Researcher: How does an antibody grip a mostly helical surface where greasy methionine, leucine and valine side chains lie among glutamates and amides? It has to cover the nonpolar parts without stranding the polar ones. That is the problem at this site on a DNA/RNA-binding protein Alba-like domain-containing protein from the TACK group.

The target sequence is: MFDAKMIEKTIDYTVEKFLITNEPVMELAMNVLEVLNKIGKITIKGKDESCPATVSVANIITQNVLNGTTKTDKISLSSEISDDGRMISTIEIIITKISN

The starting antibody Fv is: VH: EVQLLESGGGLVQPGGSLRLSCAASGFIFRLAEMSWVRQAPGKGLEWVSSILEVLKKPYYADSVKGRFTISRDNSKNTLYLQMNSLRAEDTAVYYCARVQFQEDDPNDDAVVWGQGTTVTVSS VL: QAVLTQPASLSASPGASASLTCTLRSGISVGGYYTYWYQQKPGSPPQYLLRYRSDSDKQQGSGVPSRFSGSKDASANAGILLISGLQSEDEADYYCMIKFGLVLVFGGGTKLTVL

This is the structural model for those sequences.
Amino acid sequence: MFDAKMIEKTIDYTVEKFLITNEPVMELAMNVLEVLNKIGKITIKGKDESCPATVSVANIITQNVLNGTTKTDKISLSSEISDDGRMISTIEIIITKISN
Amino acid sequence: EVQLLESGGGLVQPGGSLRLSCAASGFIFRLAEMSWVRQAPGKGLEWVSSILEVLKKPYYADSVKGRFTISRDNSKNTLYLQMNSLRAEDTAVYYCARVQFQEDDPNDDAVVWGQGTTVTVSS
Amino acid sequence: QAVLTQPASLSASPGASASLTCTLRSGISVGGYYTYWYQQKPGSPPQYLLRYRSDSDKQQGSGVPSRFSGSKDASANAGILLISGLQSEDEADYYCMIKFGLVLVFGGGTKLTVL
Repeated sequence: MFDAKMIEKTIDYTVEKFLITNEPVMELAMNVLEVLNKIGKITIKGKDESCPATVSVANIITQNVLNGTTKTDKISLSSEISDDGRMISTIEIIITKISN
Repeated sequence: EVQLLESGGGLVQPGGSLRLSCAASGFIFRLAEMSWVRQAPGKGLEWVSSILEVLKKPYYADSVKGRFTISRDNSKNTLYLQMNSLRAEDTAVYYCARVQFQEDDPNDDAVVWGQGTTVTVSS
Repeated sequence: QAVLTQPASLSASPGASASLTCTLRSGISVGGYYTYWYQQKPGSPPQYLLRYRSDSDKQQGSGVPSRFSGSKDASANAGILLISGLQSEDEADYYCMIKFGLVLVFGGGTKLTVL
């Protein structure tokens, strides 16, 4: 008796780029999966301390939950200036469904 | 503690129907991949069906497609298997399984099985 | 169509090691997948032993002794369950499984006899 409407309520099915935050990795993975399932492709992005979680989300999807039916198309490493002026690392990962 | 308890098995004639239930506790049910796996007497394990809520569309083995329907009720933490048009070869112990891949909980097994419920389709 | 093949039976002596194979037939490399292993004793449900993809990506099931371990044989395209220091209670049926998306593919099982 929980949160079915929380999942539906918080997911924007039109997003193609998904920012990875400090929420639990499994919650993030499920949200990304729902978008990926609807759209067939998603870019996930992590900044600074969220870069490891971004990799974890991609691995959960492509190597476990939908292994064999999804793939990592591209991994982009970059940097940007944060709000406090520091250079921080970023990662973007493009995940696609292999078959619809 | 993760627990899965199947129920609803029994004796049924060919062509009949049964609905199996799997009551789940000890984990976040809405996030779990849930499966039905069966084992005919003296035989190996055979995957029947799987469901993950966010994907909406469940998956079925060819041997049961069109006859069995997997579903879940997240408000009751319960997994179901509606079995229609039963055949003698559907006779088996039916297990529910939760597949979990939480890398941050070393005490949470990746897969947990229920105790099973027996379905006998007598010809 | 993915097919997992296990030998039907295997025998080994107490204290020895048994190497149980789980060969993937489908033109797909086993290297990209977890191999899940289960033990089943007569009259009981299967019990999860472990899963293995690589030495850095594996999980031992709760309460499963460290003498059970997973590996892979790339040349045979197979997952491997190694049981060292065999004990009489290890006599059981052993199943492997690989997931392809939400589809679970089981091997036929190996009956391990400890003589």

Modeller: All structures and binding outcomes here come from computation, not measurement. Numbering is sequential along each chain, not by an antibody scheme.

At the start, heavy-chain F101 lies against target M26, M30, I60, N64 and V65, and heavy-chain L31, L52 and V54 also gather around M30. The light chain meets target Q63 and the loop at N67 and G68. Each variant is compared with the parent sequence, the best design so far.

Researcher: Gain, loss or no change from heavy-chain Q100N?

Modeller: Essentially no predicted change, so the parent sequence stays. This CDR-H3 amide becomes one methylene shorter, and neither version keeps in contact with the target.

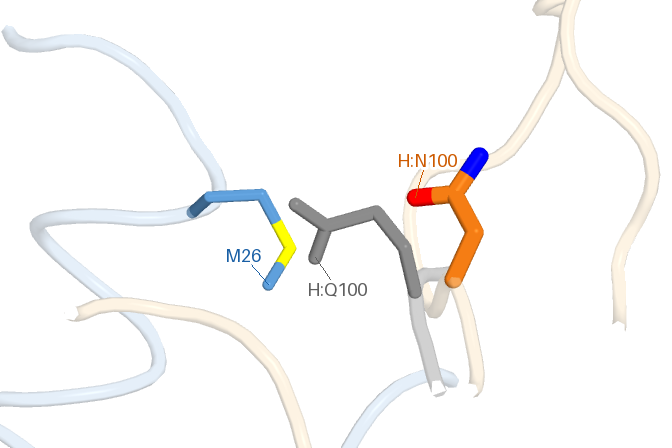
Heavy-chain Q100N near target M26, with the old side chain gray, the new one orange and target residues blue. Each close-up shows one of several predicted models, with close polar atoms joined by dashes; only those that persist from model to model count as bonds in the text.

Researcher: True or false: heavy-chain F101Y + heavy-chain Q102V + light-chain L102E is predicted to bind less tightly than the parent sequence.

Modeller: True, much less tightly. In the parent, heavy-chain F101 covers a largely nonpolar patch, heavy-chain Q102 meets target M26, and light-chain L102 grazes target V65 and L66. The variant cannot be placed reliably. A hydroxyl and a carboxylate may be costly to bury here, but no single mutation can be blamed.

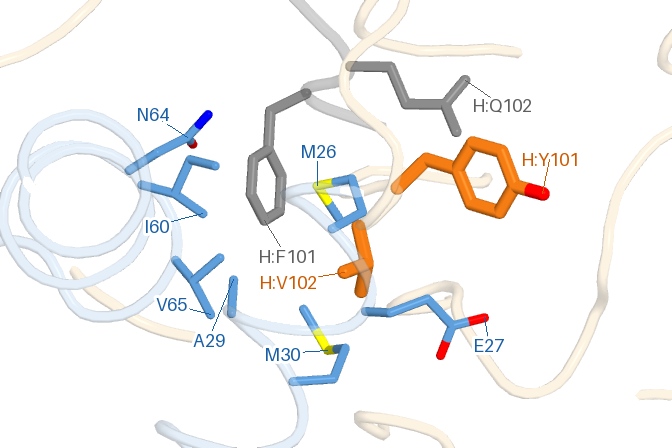
Heavy-chain F101Y + Q102V laid onto the parent pose, with target residues including M26, M30, I60 and V65.

Researcher: Does heavy-chain R30T show enhanced predicted affinity over the parent sequence?

Modeller: No, it is predicted to be greatly diminished. The CDR-H1 arginine forms a salt bridge with target E27. Threonine has neither the charge nor the reach, which probably explains why no dependable binding mode emerges.

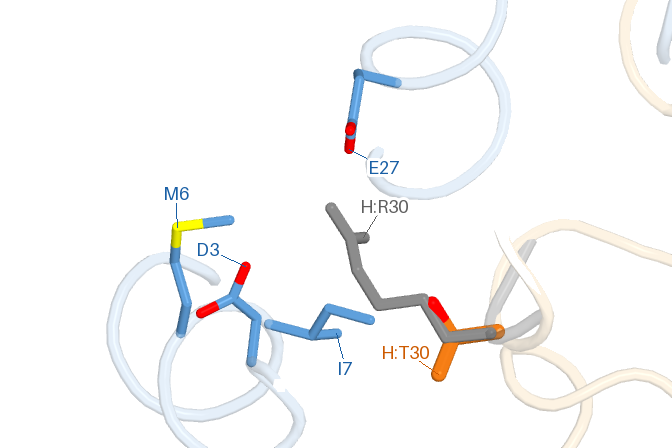
Heavy-chain R30T laid onto the parent pose, with target D3, M6, I7 and E27.

Researcher: Gain, loss or no change from light-chain G101L?

Modeller: A large predicted loss. This CDR-L3 glycine hydrogen-bonds to target N67, backbone to backbone, and with leucine the docking becomes uncertain. So close an approach may leave no room for a side chain, or may need a backbone shape that glycine adopts most easily.

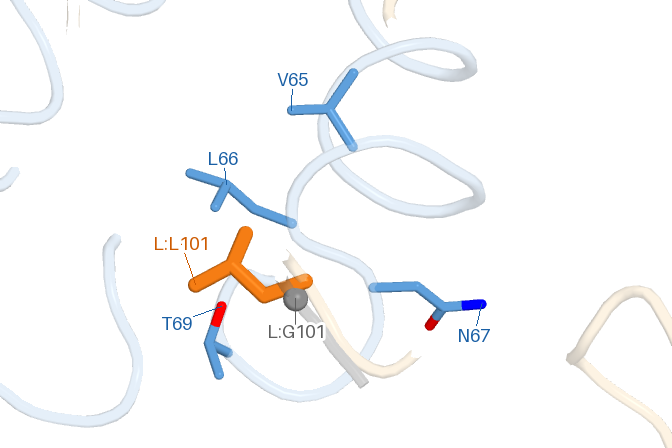
Light-chain G101L laid onto the parent pose, with target V65, L66, N67 and T69.

Researcher: True or false: heavy-chain F101M + light-chain Y34S + light-chain L102D weakens predicted binding.

Modeller: True, by a wide margin, and no clear pose remains. Flexible methionine replaces the ring on the target's nonpolar patch, serine replaces a tyrosine that brushes target Q63, and aspartate replaces the leucine near target V65 and L66. Poorer hydrophobic coverage is plausible, though the effects cannot be separated.

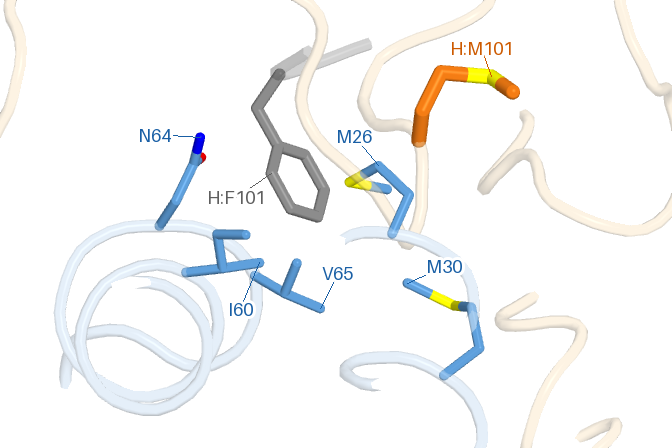
Heavy-chain F101M laid onto the parent pose, with target M26, M30, I60, N64 and V65.

Researcher: Does heavy-chain L31Y enhance the modelled affinity?

Modeller: Yes, greatly, and it becomes the parent sequence. Leucine at this CDR-H1 position rests against target E27 and M30. Tyrosine keeps those contacts, reaches M26 and hydrogen-bonds to E27. It seems to suit the mixed surface, offering a ring to the methionines and a hydroxyl to the carboxylate.

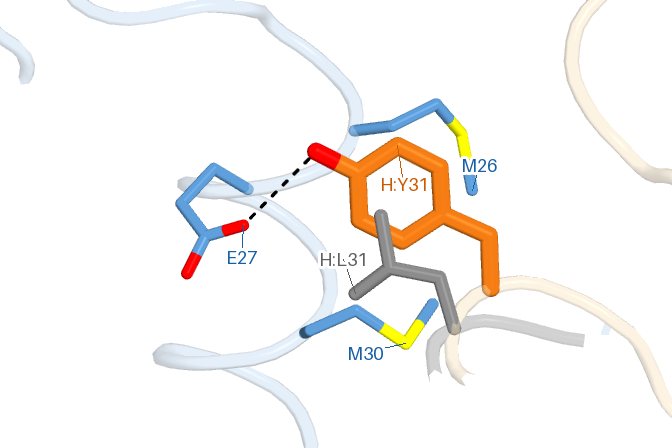
Heavy-chain L31Y with target M26, E27 and M30.

Researcher: Gain, loss or no change from heavy-chain Y31V + heavy-chain L52F + light-chain G32D?

Modeller: A large computed loss, with no trustworthy pose. Valine lacks the tyrosine's reach and hydroxyl. In the parent, heavy-chain L52 only skims target M30, L33 and V65, while light-chain G32 hydrogen-bonds through its backbone to target N67. Added bulk or charge could disturb those spots too.

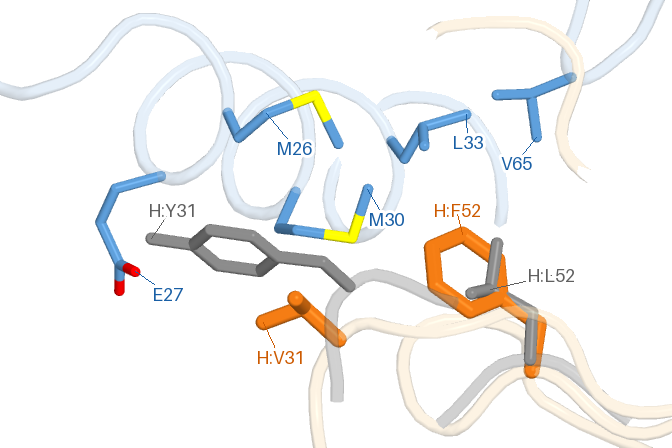
Heavy-chain Y31V + L52F laid onto the parent pose, with target M26, E27, M30, L33 and V65.

Researcher: True or false: heavy-chain Y31L + heavy-chain Q102L + light-chain R53Y is expected to bind less tightly.

Modeller: True, far less tightly. Heavy-chain L31 touches target M26 and M30 but loses E27, and light-chain Y53 lacks the arginine's hydrogen bond to target Q63. Heavy-chain L102 adds contact with target I60, but the pose shifts and heavy-chain F101 leaves target N64. The added packing apparently cannot repay the lost polar contacts.

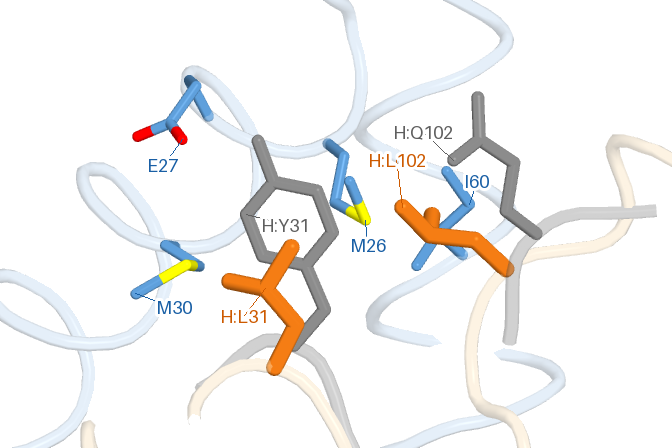
Heavy-chain Y31L + Q102L with target M26, E27, M30 and I60.

Researcher: Does heavy-chain I28T show enhanced predicted affinity?

Modeller: No, the prediction is diminished affinity. Neither residue at this CDR-H1 position has a lasting contact with the target, so the contacts do not explain it.

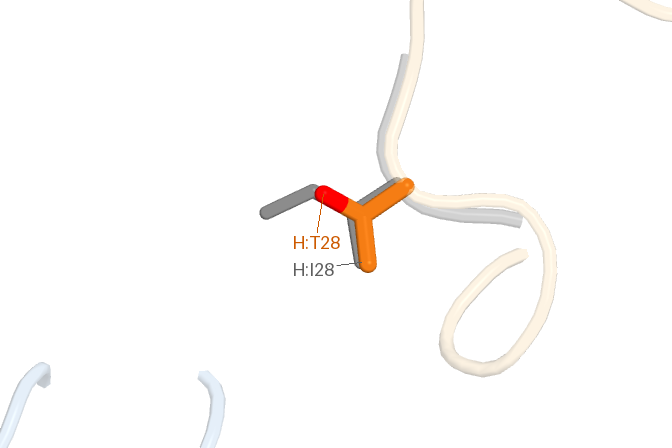
Heavy-chain I28T, with no target residue close enough to draw.

Researcher: Gain, loss or no change from heavy-chain Q102V alone?

Modeller: A predicted loss. Glutamine lies against target M26, and valine touches both M26 and I60. The contacts give no evident reason, and they show that touching more of the target need not help.

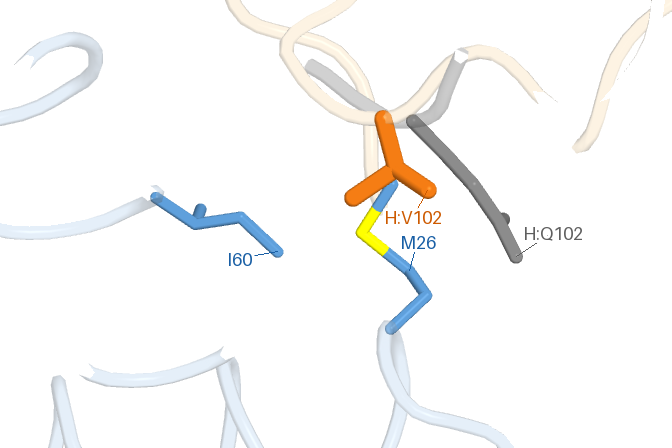
Heavy-chain Q102V with target M26 and I60, the parent laid onto the new pose.

Researcher: True or false: heavy-chain E33Q + Q100N + Q102V is predicted to bind less tightly than the parent sequence.

Modeller: False; it is predicted to bind more tightly, and all three mutations join the parent sequence. On the heavy chain, V102 keeps the contact with target M26, N100 now grazes target N64, and position 33 has no steady contact before or after. Elsewhere, light-chain K99 gains a hydrogen bond to the backbone of target V65, while light-chain Y34 loses its packing against target N64.

Alone, Q102V is unfavorable, and Q100N is neutral in the starting design. Removing the charge at heavy-chain position 33 may help, or the mutations may cooperate, but no variant isolates E33Q.

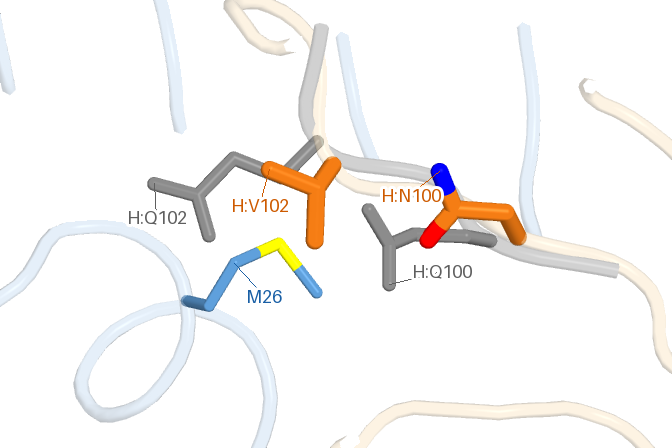
Heavy-chain Q102V + Q100N with target M26.

Researcher: Does heavy-chain V54I + light-chain R51I + light-chain G101K enhance computed affinity?

Modeller: No, it falls sharply, and the complex has no reliable arrangement. In the parent, heavy-chain V54 in CDR-H2 sits against target M30, L33 and E34, and light-chain framework R51 just reaches target N64. Replacing the glycine that bonds to target N67 is a likely cause, given the leucine result, but the other mutations may contribute.

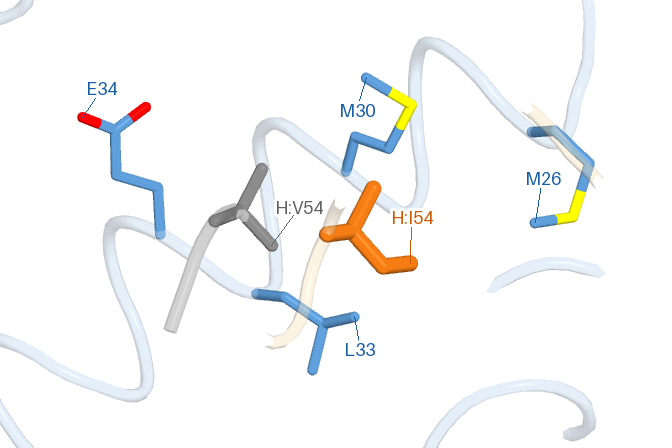
Heavy-chain V54I with target M26, M30, L33 and E34.

Researcher: Gain, loss or no change from heavy-chain E103T?

Modeller: A large predicted loss, although neither residue at this CDR-H3 position steadily touches the target. Heavy-chain F101 gains a backbone hydrogen bond to target N64 and heavy-chain V102 reaches target I60, while heavy-chain R30 loses a hydrogen bond to target N31. An indirect effect on the loop is possible, but these changes hardly explain so large a drop.

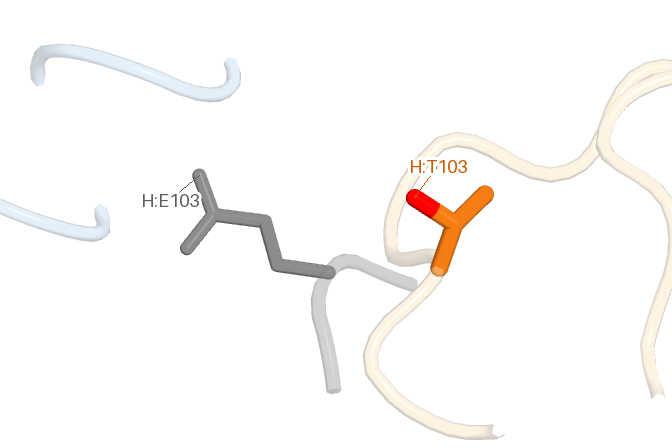
Heavy-chain E103T, the parent laid onto the new pose, with no target residue near enough to draw.

Researcher: True or false: heavy-chain L55E + light-chain Y36F + light-chain F100M loosens modelled binding.

Modeller: True, severely, leaving no convincing pose. Heavy-chain L55 in CDR-H2 leans on target L33 and N37 and hydrogen-bonds to N37 through its backbone. Glutamate may be a poor neighbor for that target leucine. Light-chain Y36 only brushes target N64, and light-chain F100 target N67 and T69, but their mutations cannot be cleared.

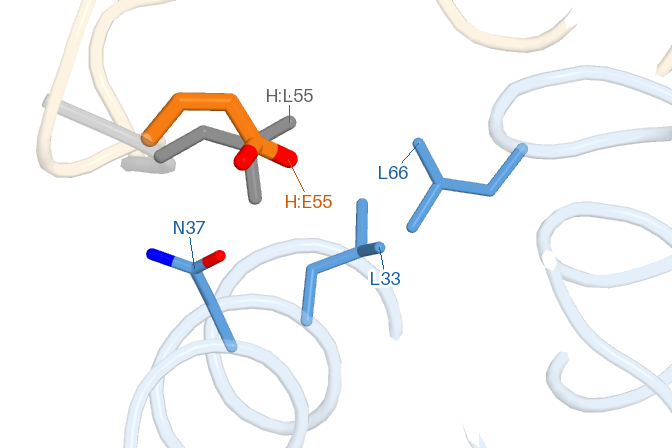
Heavy-chain L55E laid onto the parent pose, with target L33, N37 and L66.

Researcher: Does light-chain G101L show enhanced predicted affinity over the current parent sequence?

Modeller: No, it is again predicted to be much diminished. The glycine still pairs with the backbone of target N67, and the leucine variant again finds no settled placement. The heavy-chain changes do not seem to relax this constraint.

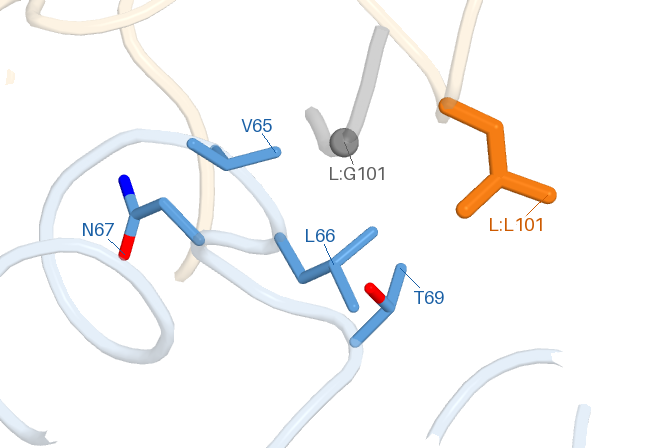
Light-chain G101L with target V65, L66, N67 and T69.

Researcher: Gain, loss or no change from light-chain R53K?

Modeller: No appreciable predicted change, so the parent sequence keeps arginine. That CDR-L2 residue lies against target Q63 and hydrogen-bonds to it. Lysine bonds to both the side chain and backbone of Q63, while heavy-chain R30 loses its bond to target N31. Either long, positively charged donor appears to serve.

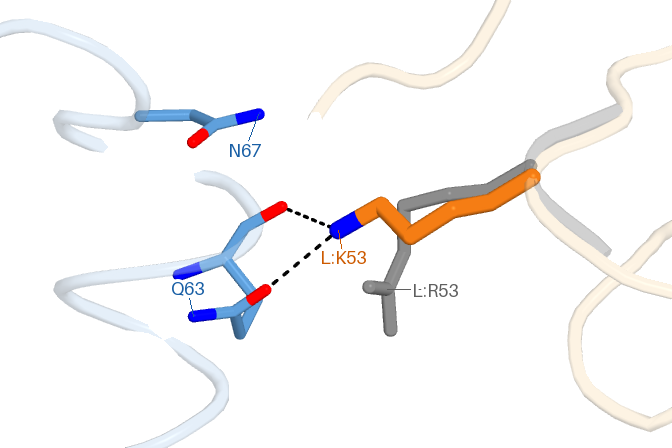
Light-chain R53K with target Q63 and N67.

Researcher: Which design is best overall?

Modeller: The one carrying heavy-chain L31Y + E33Q + Q100N + Q102V. It is predicted to bind far better than the start, with a confidently modelled interface.

Its sequence is: VH: EVQLLESGGGLVQPGGSLRLSCAASGFIFRYAQMSWVRQAPGKGLEWVSSILEVLKKPYYADSVKGRFTISRDNSKNTLYLQMNSLRAEDTAVYYCARVNFVEDDPNDDAVVWGQGTTVTVSS VL: QAVLTQPASLSASPGASASLTCTLRSGISVGGYYTYWYQQKPGSPPQYLLRYRSDSDKQQGSGVPSRFSGSKDASANAGILLISGLQSEDEADYYCMIKFGLVLVFGGGTKLTVL

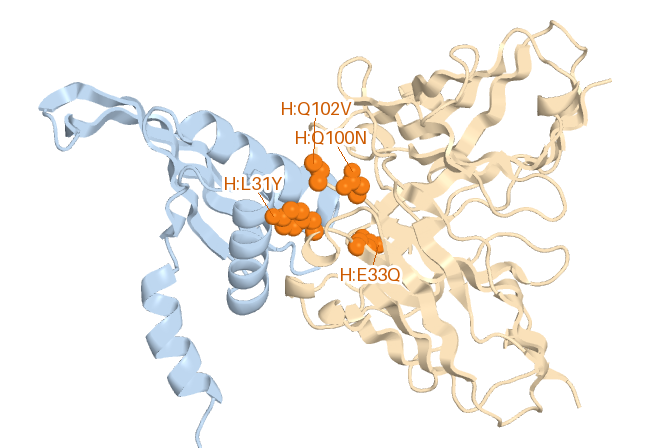
The whole final complex, with the target pale blue, the binder pale orange and side chains that differ from the start as orange spheres.

Researcher: What does this target want from a binder?

Modeller: The predictions favor nonpolar cover for target M26 and M30, with polar partners alongside. Single mutations give the clearest support to arginine at heavy-chain 30 for the salt bridge to target E27, tyrosine at heavy-chain 31 for packing and hydrogen bonding together, and glycine at light-chain 101 against the backbone of target N67. At light-chain 53, either arginine or lysine suits target Q63.

Hydrophobic heavy-chain F101, V54 and L55 also carry the modelled interface, as does light-chain G32, though they are changed only alongside other residues. Heavy-chain Q33, N100 and V102 are favored as a set.

The predictions argue against bulk at light-chain 101 and, less certainly, against acidic side chains beside target L33, V65 and L66. They also favor keeping heavy-chain I28 and E103, where threonine is costly even without steady contact with the target.